# Mutating a nanobody against a Massilia PEP-CTERM protein

The target is a PEP-CTERM sorting domain-containing protein from Massilia.

Target sequence: MKLLKSLLLTVGVAMSFAAQAATINFSDYSGSLASVGDVHFSLAGDGEQGTPSVEGGYLFNSIDGPTYPTNSILKLAFDKNVTGVKFVFDIFGYRTTPTWSLYDANRTLISSGSLSTHADTFYDVSQFSNVRSLEFYNGGNNWYFGIKQLEYAVQAVQVPEPGILPLLGLGIAGFMMARRRSAAK

Starting nanobody, numbered sequentially rather than by an antibody scheme: QVQLVESGGGSVQAGGSLRLSCAASGSTSSILYYGWFRQAPGKEREGVAALSTSDGSTYYADSVKGRFTVSLDNAKNTVYLQMNSLKPEDTALYYCAASDLDLNHVLHPRSYQYWGQGTQVTVSA

A model of the two together, with the target as the first chain:
Amino acid sequence: MKLLKSLLLTVGVAMSFAAQAATINFSDYSGSLASVGDVHFSLAGDGEQGTPSVEGGYLFNSIDGPTYPTNSILKLAFDKNVTGVKFVFDIFGYRTTPTWSLYDANRTLISSGSLSTHADTFYDVSQFSNVRSLEFYNGGNNWYFGIKQLEYAVQAVQVPEPGILPLLGLGIAGFMMARRRSAAK
Amino acid sequence: QVQLVESGGGSVQAGGSLRLSCAASGSTSSILYYGWFRQAPGKEREGVAALSTSDGSTYYADSVKGRFTVSLDNAKNTVYLQMNSLKPEDTALYYCAASDLDLNHVLHPRSYQYWGQGTQVTVSA
Repeated sequence: MKLLKSLLLTVGVAMSFAAQAATINFSDYSGSLASVGDVHFSLAGDGEQGTPSVEGGYLFNSIDGPTYPTNSILKLAFDKNVTGVKFVFDIFGYRTTPTWSLYDANRTLISSGSLSTHADTFYDVSQFSNVRSLEFYNGGNNWYFGIKQLEYAVQAVQVPEPGILPLLGLGIAGFMMARRRSAAK
Repeated sequence: QVQLVESGGGSVQAGGSLRLSCAASGSTSSILYYGWFRQAPGKEREGVAALSTSDGSTYYADSVKGRFTVSLDNAKNTVYLQMNSLKPEDTALYYCAASDLDLNHVLHPRSYQYWGQGTQVTVSA
């Protein structure tokens, strides 16, 4: 009884690794920003390359300084699989509808959608799992856009069991030893 | 391509008035917004006033509301900034800017593609 309770507590503790939620408010930063925690930021596509910048509380699709961000992709790359993704998006100037995309570790598209051209619009894409990147594309004919806030949760890695068979073996041996002593009496 | 040339800057005592002009040339029919910005020494460039060419709406920074008026003469392709009740803190290099995009942040410098070279306004106490 005590050994079984102890084993259950040990297994319960080992099984309690949960996703760690994170919130990034870009008002906490300024200038060139390459990463925060598990998230790395870059500019990709046919346009401007390099490290994006934060100004006025937004992570922009541009490097620090005066630039013209055409055909740009703002890429948020996660070190680990994430879920729970939510963000606030704003486009400063526009002619076409920008888009967001989620990709997994193999660069397989998980999901994508259109972004509103209204200021500071909230998006909840938290239903998707195994996310390794979130990418924003300005439609090739837009101007600056920015991310004000990002939320995500790092997914727990399923740890290989710490030799449950040896632990069960010790429990069985202990039980058999206890039975031997009880039977002798 | 749009070219913008500012004029009308100068020195004035506090309480005085100035009128800035911005002559626009080139592909002006595509312009959706004109803006006035200013930059004081050691400070970031900030939005002052702006005007939508599509519906004539005007926008003002809180610090200039009631004192400054932006307007557009379509026939001359010239944007004006009438500055009344000037204060020493209005001292700055004033820029005209134009954008051919729909904007969410009309008074933000990153919204504008075309810029003039600026005209100095100095307001003495």

All structures and outcomes here come from computation, and none has been measured in an experiment.

## CDR3 positions 101 to 110

Q: Round 1 applies Asp102Tyr/His105Phe to the starting nanobody. Asp102 lies against target Tyr94, and their backbones share a hydrogen bond. His105 hydrogen-bonds to target Asp90 and rests on target Phe92. How does the double mutant fare?

A: It underperforms in silico, so the starting sequence remains the working design. No reliable bound structure emerges, leaving the new contacts unknown. Phenylalanine has no ring nitrogen to bond with target Asp90, which is a plausible cost, but this round cannot separate the two mutations.

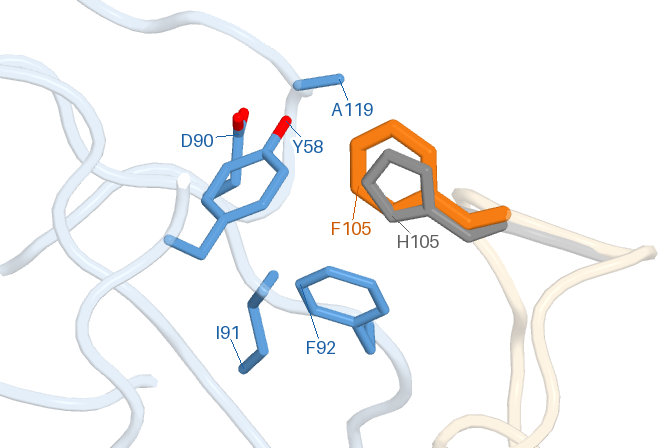
His105Phe, with the old side chain in gray, the new one in orange, and target residues including Asp90 and Phe92 in blue. In every panel, a dashed line is a polar contact in that particular model; the text follows the consensus of the predictions, so the two can differ.

Q: Binder Leu101 sits against target Gly93, Arg95 and Trp143. What does Leu101Phe do in round 2?

A: Predicted affinity is higher, and Phe101 enters the working design. The ring keeps leucine's partners and also reaches target Tyr94 and Asn142, while binder Arg110 gains contact with target Phe92. A broad, flat side chain probably covers these target loops more fully than a branched one.

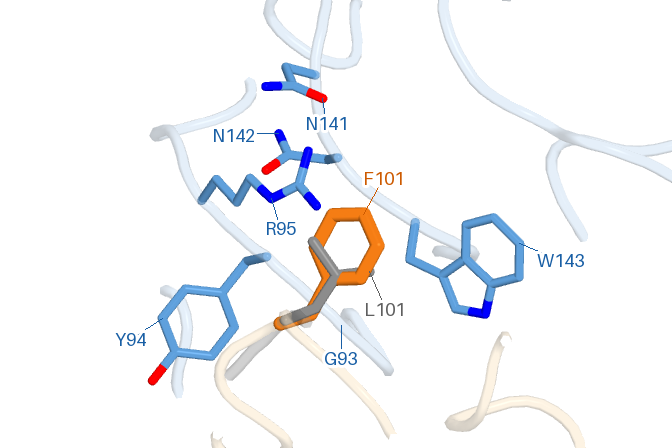
Leu101Phe among target Gly93, Tyr94, Arg95, Asn142 and Trp143.

Q: Round 3 tries Phe101Leu/Arg110Val. Phe101 covers the loops just described. Arg110 forms a salt bridge with target Glu55, hydrogen-bonds to target Ser62 and, through its backbone, to target Trp143, and lies along target Phe60, Phe92 and Tyr144. What follows?

A: The pair is computed to be strongly unfavorable, and the complex cannot be modelled with confidence. Restoring Leu101 makes this simply the starting nanobody with Val110, so the loss of a defined binding mode points to Arg110Val. Valine presumably lacks both the charge to pair with target Glu55 and the length to span the nearby rings.

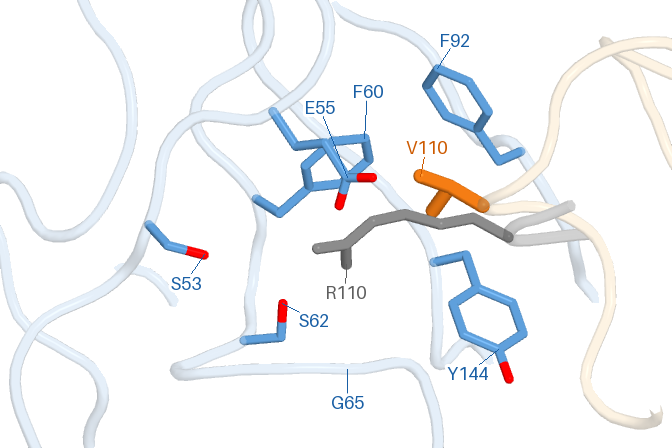
Arg110Val with target Glu55, Phe60, Ser62, Phe92 and Tyr144.

Q: Round 4 combines Phe101Val/His108Arg/Arg110Leu. Phe101 and Arg110 have the same partners as before, and His108 leans on target Phe92. What happens with an arginine at 108 and a leucine at 110?

A: Predicted affinity is much lower, and the working design is unchanged. There is no dependable structure to inspect. Arg108 apparently cannot make up for removing Arg110 and shrinking residue 101, and it may carry a cost of its own.

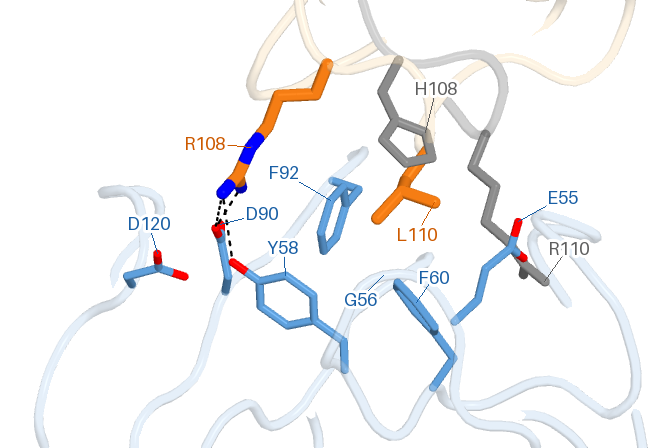
Arg110Leu and His108Arg near target Glu55, Tyr58, Phe60, Asp90 and Phe92.

## Along the target from Asp90 to Tyr94

Q: Round 5 makes Asp102Tyr alone, at the residue that touches target Tyr94 and pairs with its backbone. How does it compare with the working design?

A: Predicted affinity is about the same, and the mutation is not kept. Tyr102 meets target Tyr94 just as aspartate does, which makes sense for a hydrogen bond that uses only the main chain. Elsewhere, binder Gln113 picks up target Tyr68, and binder Arg110 loses target Phe92. This neutral result shifts suspicion for round 1 toward His105Phe, although residue 101 differs between those rounds.

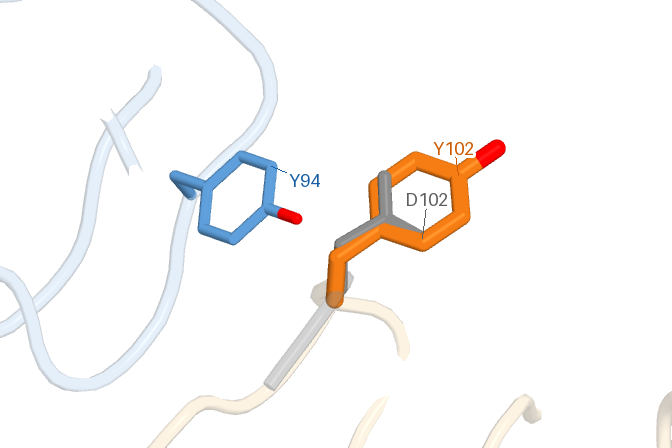
Asp102Tyr beside target Tyr94.

Q: Round 6 introduces Phe101Val/Asp102Tyr/His105Val. The old residues contact, respectively, the target loops around Arg95 and Trp143, target Tyr94, and target Asp90 and Phe92. What is the result?

A: The variant underperforms badly in silico and is dropped, with no trustworthy placement on the target. Since Asp102Tyr alone is neutral in this background, one or both valines are the likely cause. Valine offers less surface than Phe101 and cannot reproduce the side-chain hydrogen bond of His105.

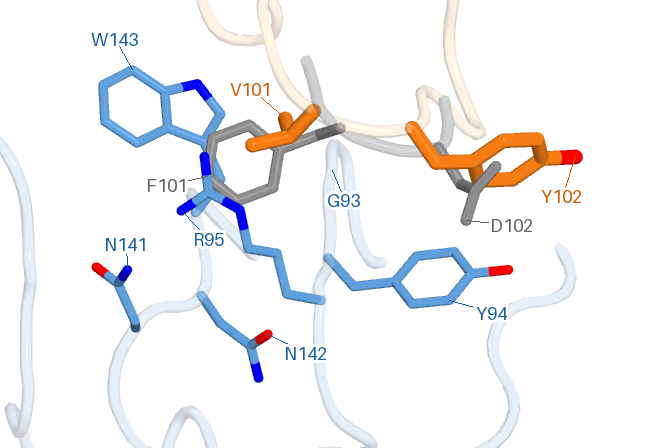
Phe101Val and Asp102Tyr with target Gly93, Tyr94, Arg95 and Trp143.

## Around target Phe92 and Trp143

Q: Round 7 tests Leu103Asp/His105Thr/Tyr112Val. Leu103 only brushes target Phe92, Gly93 and Tyr94, His105 bonds to target Asp90, and Tyr112 grazes target Trp143. Which way does the prediction move?

A: Predicted affinity falls sharply, and none of the mutations is retained. The bound arrangement is too uncertain to read. Threonine may be too short to reach target Asp90, and the other changes could disturb the shape of CDR3, but their separate effects are unknown.

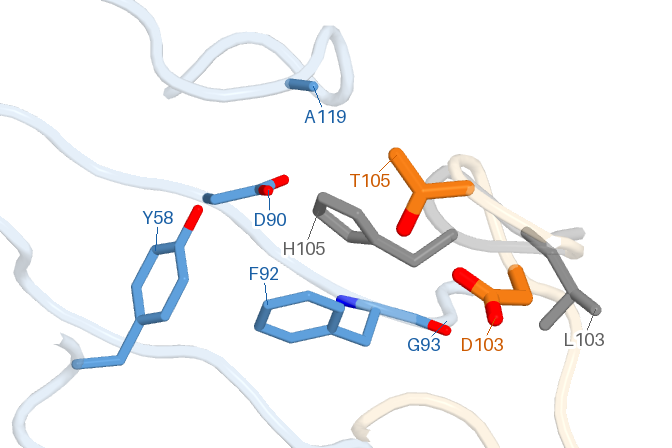
His105Thr and Leu103Asp near target Asp90, Phe92, Gly93 and Ala119.

Q: In round 8, His108Gln/Tyr112Trp replaces a ring that rests on target Phe92 and another at the edge of target Trp143. How does this pair do?

A: It is computed to be unfavorable and is set aside. Gln108 makes no lasting contact, Trp112 merely skims target Pro66, and binder Arg110 loses its contact with target Phe92. Uncovering that phenylalanine is a reasonable explanation, though the bulkier Trp112 may contribute.

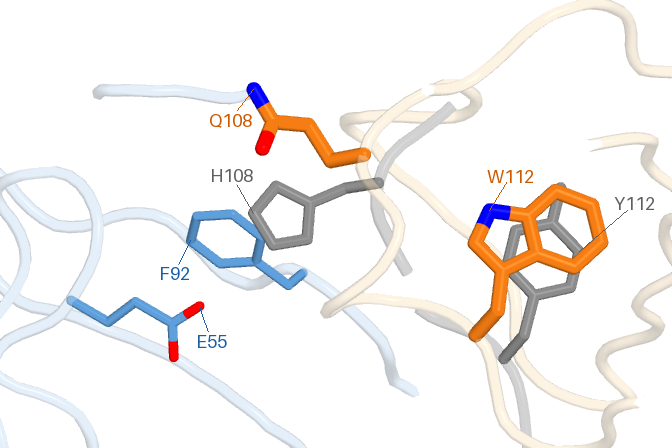
His108Gln and Tyr112Trp with target Glu55 and Phe92.

## The target loops bearing Arg95 and Trp143

Q: Round 9 brings Asp100Tyr/Phe101Tyr/Gln113Met. Asp100 has a salt bridge with target Arg95, Phe101 spans target Gly93 to Arg95 plus Asn142 and Trp143, and Gln113 lies on target Trp143. What is the net effect?

A: The variant outperforms the working design in silico, and all three mutations carry forward. Tyr100 hydrogen-bonds through its backbone to target Arg95, Tyr101 keeps the partners of phenylalanine, and Met113 stays on target Trp143. The salt bridge is thus dispensable in this combination. Methionine may suit the tryptophan ring better than a polar amide does, but no single mutation can be credited.

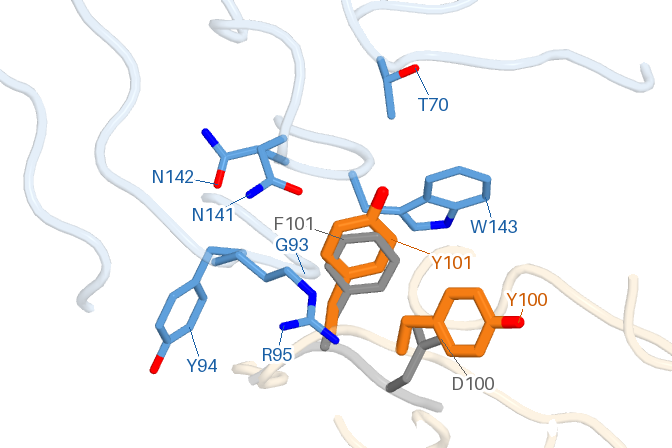
Phe101Tyr and Asp100Tyr among target Tyr94, Arg95, Asn141, Asn142 and Trp143.

Q: Round 10 makes Asp102Ser/Ser111Gln/Tyr112Ser. Asp102 pairs with target Tyr94, Ser111 lightly touches target Phe92 and Trp143, and Tyr112 just reaches that same tryptophan. What comes of these changes?

A: They are computed to be highly unfavorable and are discarded. No convincing complex is obtained, and the old contacts do little to explain so large an effect. Tyr112 might support the conformation of CDR3, since its replacements in rounds 7 and 8 also accompany losses, but none of these rounds isolates it.

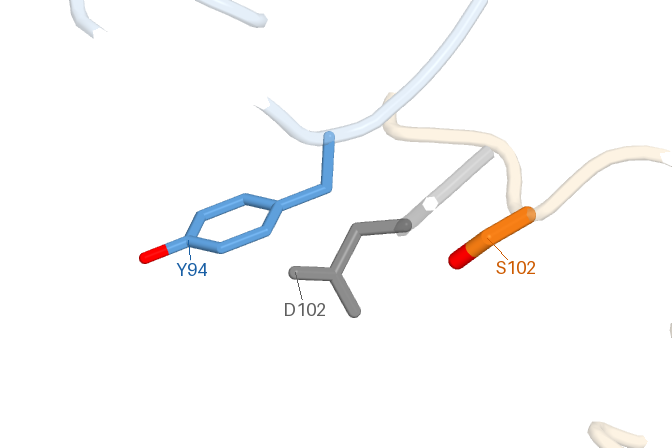
Asp102Ser next to target Tyr94.

Q: Round 11 tries Tyr101Ser/Leu103Ile. Tyr101 lies across both target loops, whereas Leu103 has only glancing contact with target Phe92 to Tyr94. How does the design respond?

A: Its predicted affinity is far lower, so the working design stands. The nanobody cannot be placed reliably. Losing the ring at 101 is the likelier cause, in line with round 2, although isoleucine branches closer to the backbone than leucine and could strain the loop.

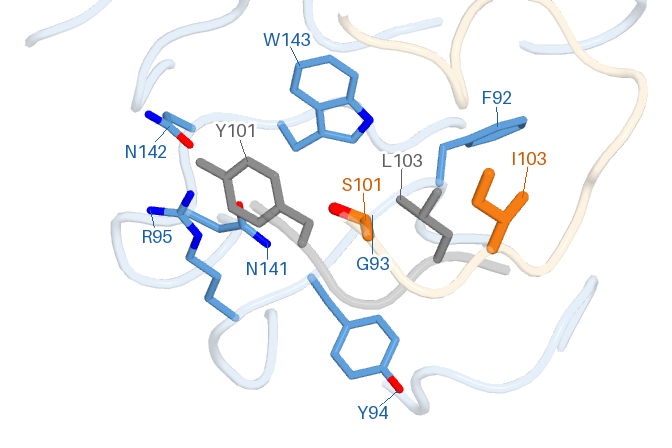
Tyr101Ser and Leu103Ile with target Phe92, Gly93, Tyr94, Arg95 and Trp143.

Q: Round 12 pairs Ser54Arg/Asp102Tyr. Ser54, in CDR2, has no persistent contact with the target, and Asp102 still sits against target Tyr94. What is the outcome?

A: The pair is computed to be favorable, and both mutations join the working design. Tyr102 keeps the backbone bond and contact with target Tyr94 and now also reaches target Arg95. Binder Tyr100 gains a hydrogen bond to target Asn141, while Arg54 finds no stable partner. The contrast with round 5 may reflect the tyrosines now at 100 and 101, or an indirect effect of Arg54.

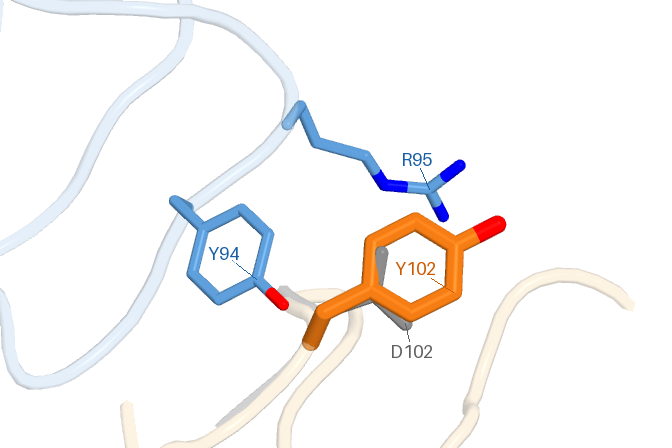
Asp102Tyr alongside target Tyr94 and Arg95.

## CDR3 from target Ala119 to Asn141

Q: Round 13 applies Tyr101Leu/His105Tyr. Tyr101 touches target Gly93, Tyr94, Arg95, Asn142 and Trp143, and His105 engages target Asp90 and Phe92. How does this variant compare?

A: It underperforms by a wide margin in silico and is not adopted. Leu101 no longer reaches target Arg95 or Asn142. Tyr105 preserves histidine's contacts, including the hydrogen bond, and adds target Ala119. However, binder Asn104 loses that alanine, and binder Tyr100 loses its bond to target Asn141. Reduced coverage at 101 probably matters, and the larger Tyr105 may also crowd its neighbor.

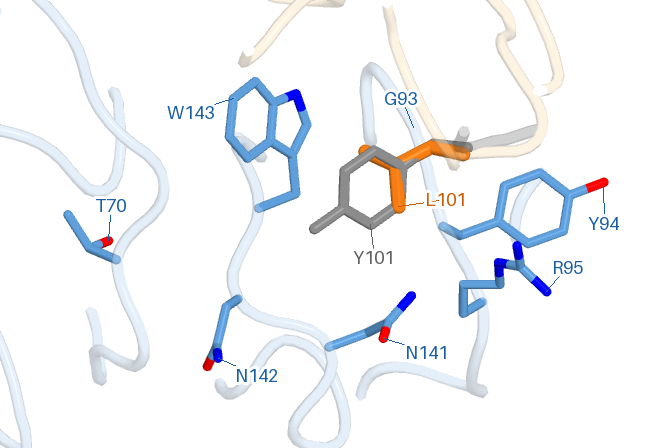
Tyr101Leu among target Gly93, Tyr94, Arg95, Asn142 and Trp143.

Q: Round 14 tests Tyr101Phe/Asn104His/Ser111Met. Tyr101 covers the same patch, and Ser111 grazes target Phe92 and Trp143. Asn104 hydrogen-bonds to the backbone of target Ile91 and Thr117, pairs its own backbone with target Phe92, and touches target Ala119. What happens?

A: Predicted affinity is much lower, with no credible bound structure, and the working design is retained. Phenylalanine at 101 gives a defined complex in earlier rounds, so Asn104His and Ser111Met are the stronger suspects. Bonds to a backbone demand precise geometry, which histidine may be unable to copy from the compact asparagine amide.

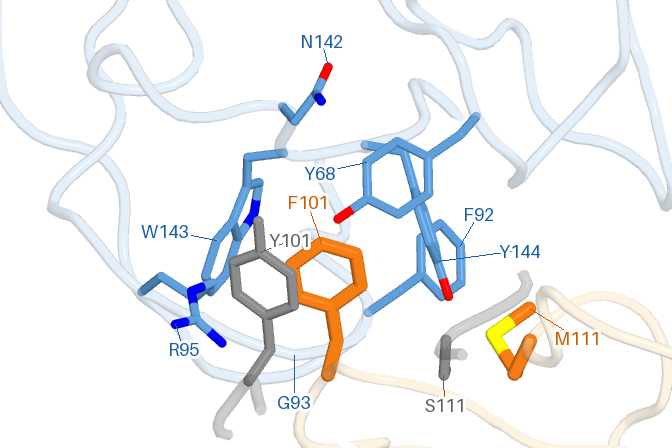
Tyr101Phe and Ser111Met with target Phe92, Arg95, Asn142, Trp143 and Tyr144.

Q: Binder Tyr100 lies against target Arg95, bonds to it through the backbone, and also hydrogen-bonds to target Asn141. What does Tyr100Trp do in round 15?

A: The change is computed to be roughly neutral, and Tyr100 stays. Trp100 retains only the backbone bond to target Arg95. The contacts do not explain why giving up the others costs so little.

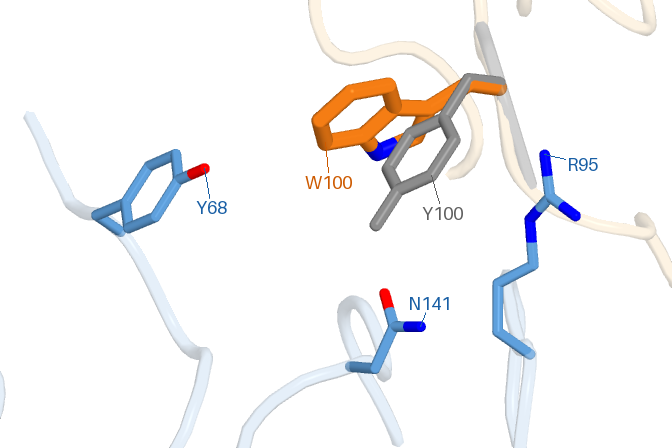
Tyr100Trp near target Tyr68, Arg95 and Asn141.

## The whole interface

The best design is the one from round 12, which carries Ser54Arg/Asp100Tyr/Leu101Tyr/Asp102Tyr/Gln113Met. It far outperforms the starting nanobody in silico, although its interface is predicted with only moderate confidence.

Final sequence: QVQLVESGGGSVQAGGSLRLSCAASGSTSSILYYGWFRQAPGKEREGVAALSTRDGSTYYADSVKGRFTVSLDNAKNTVYLQMNSLKPEDTALYYCAASYYYLNHVLHPRSYMYWGQGTQVTVSA

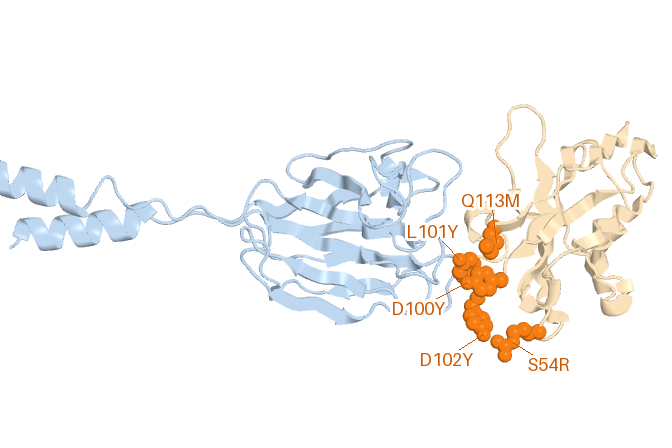
The final complex, with the target in pale blue, the binder in pale orange, and side chains that differ from the start as orange spheres.

The predictions favor an interface carried by CDR3. The clearest preferences are an aromatic ring at binder position 101, spanning the target loops around Arg95 and Trp143, and Arg110, which pairs with target Glu55 amid aromatic residues. Tyrosines at 100 and 102 and methionine at 113 are favored in combination with other mutations, and tryptophan serves about as well at 100. Arg54 has no demonstrated role of its own.

The predictions also favor keeping binder Asn104 for its bonds to the target backbone, His105 as a hydrogen-bonding ring beside target Asp90, and His108 over target Phe92, though this evidence comes from combined mutations. They argue against small or aliphatic residues at 101 and uncharged aliphatic ones at 110. Binder Leu103, Ser111 and Tyr112 also deserve caution: they hardly touch the target, yet every variant that changes one of them has lower predicted affinity.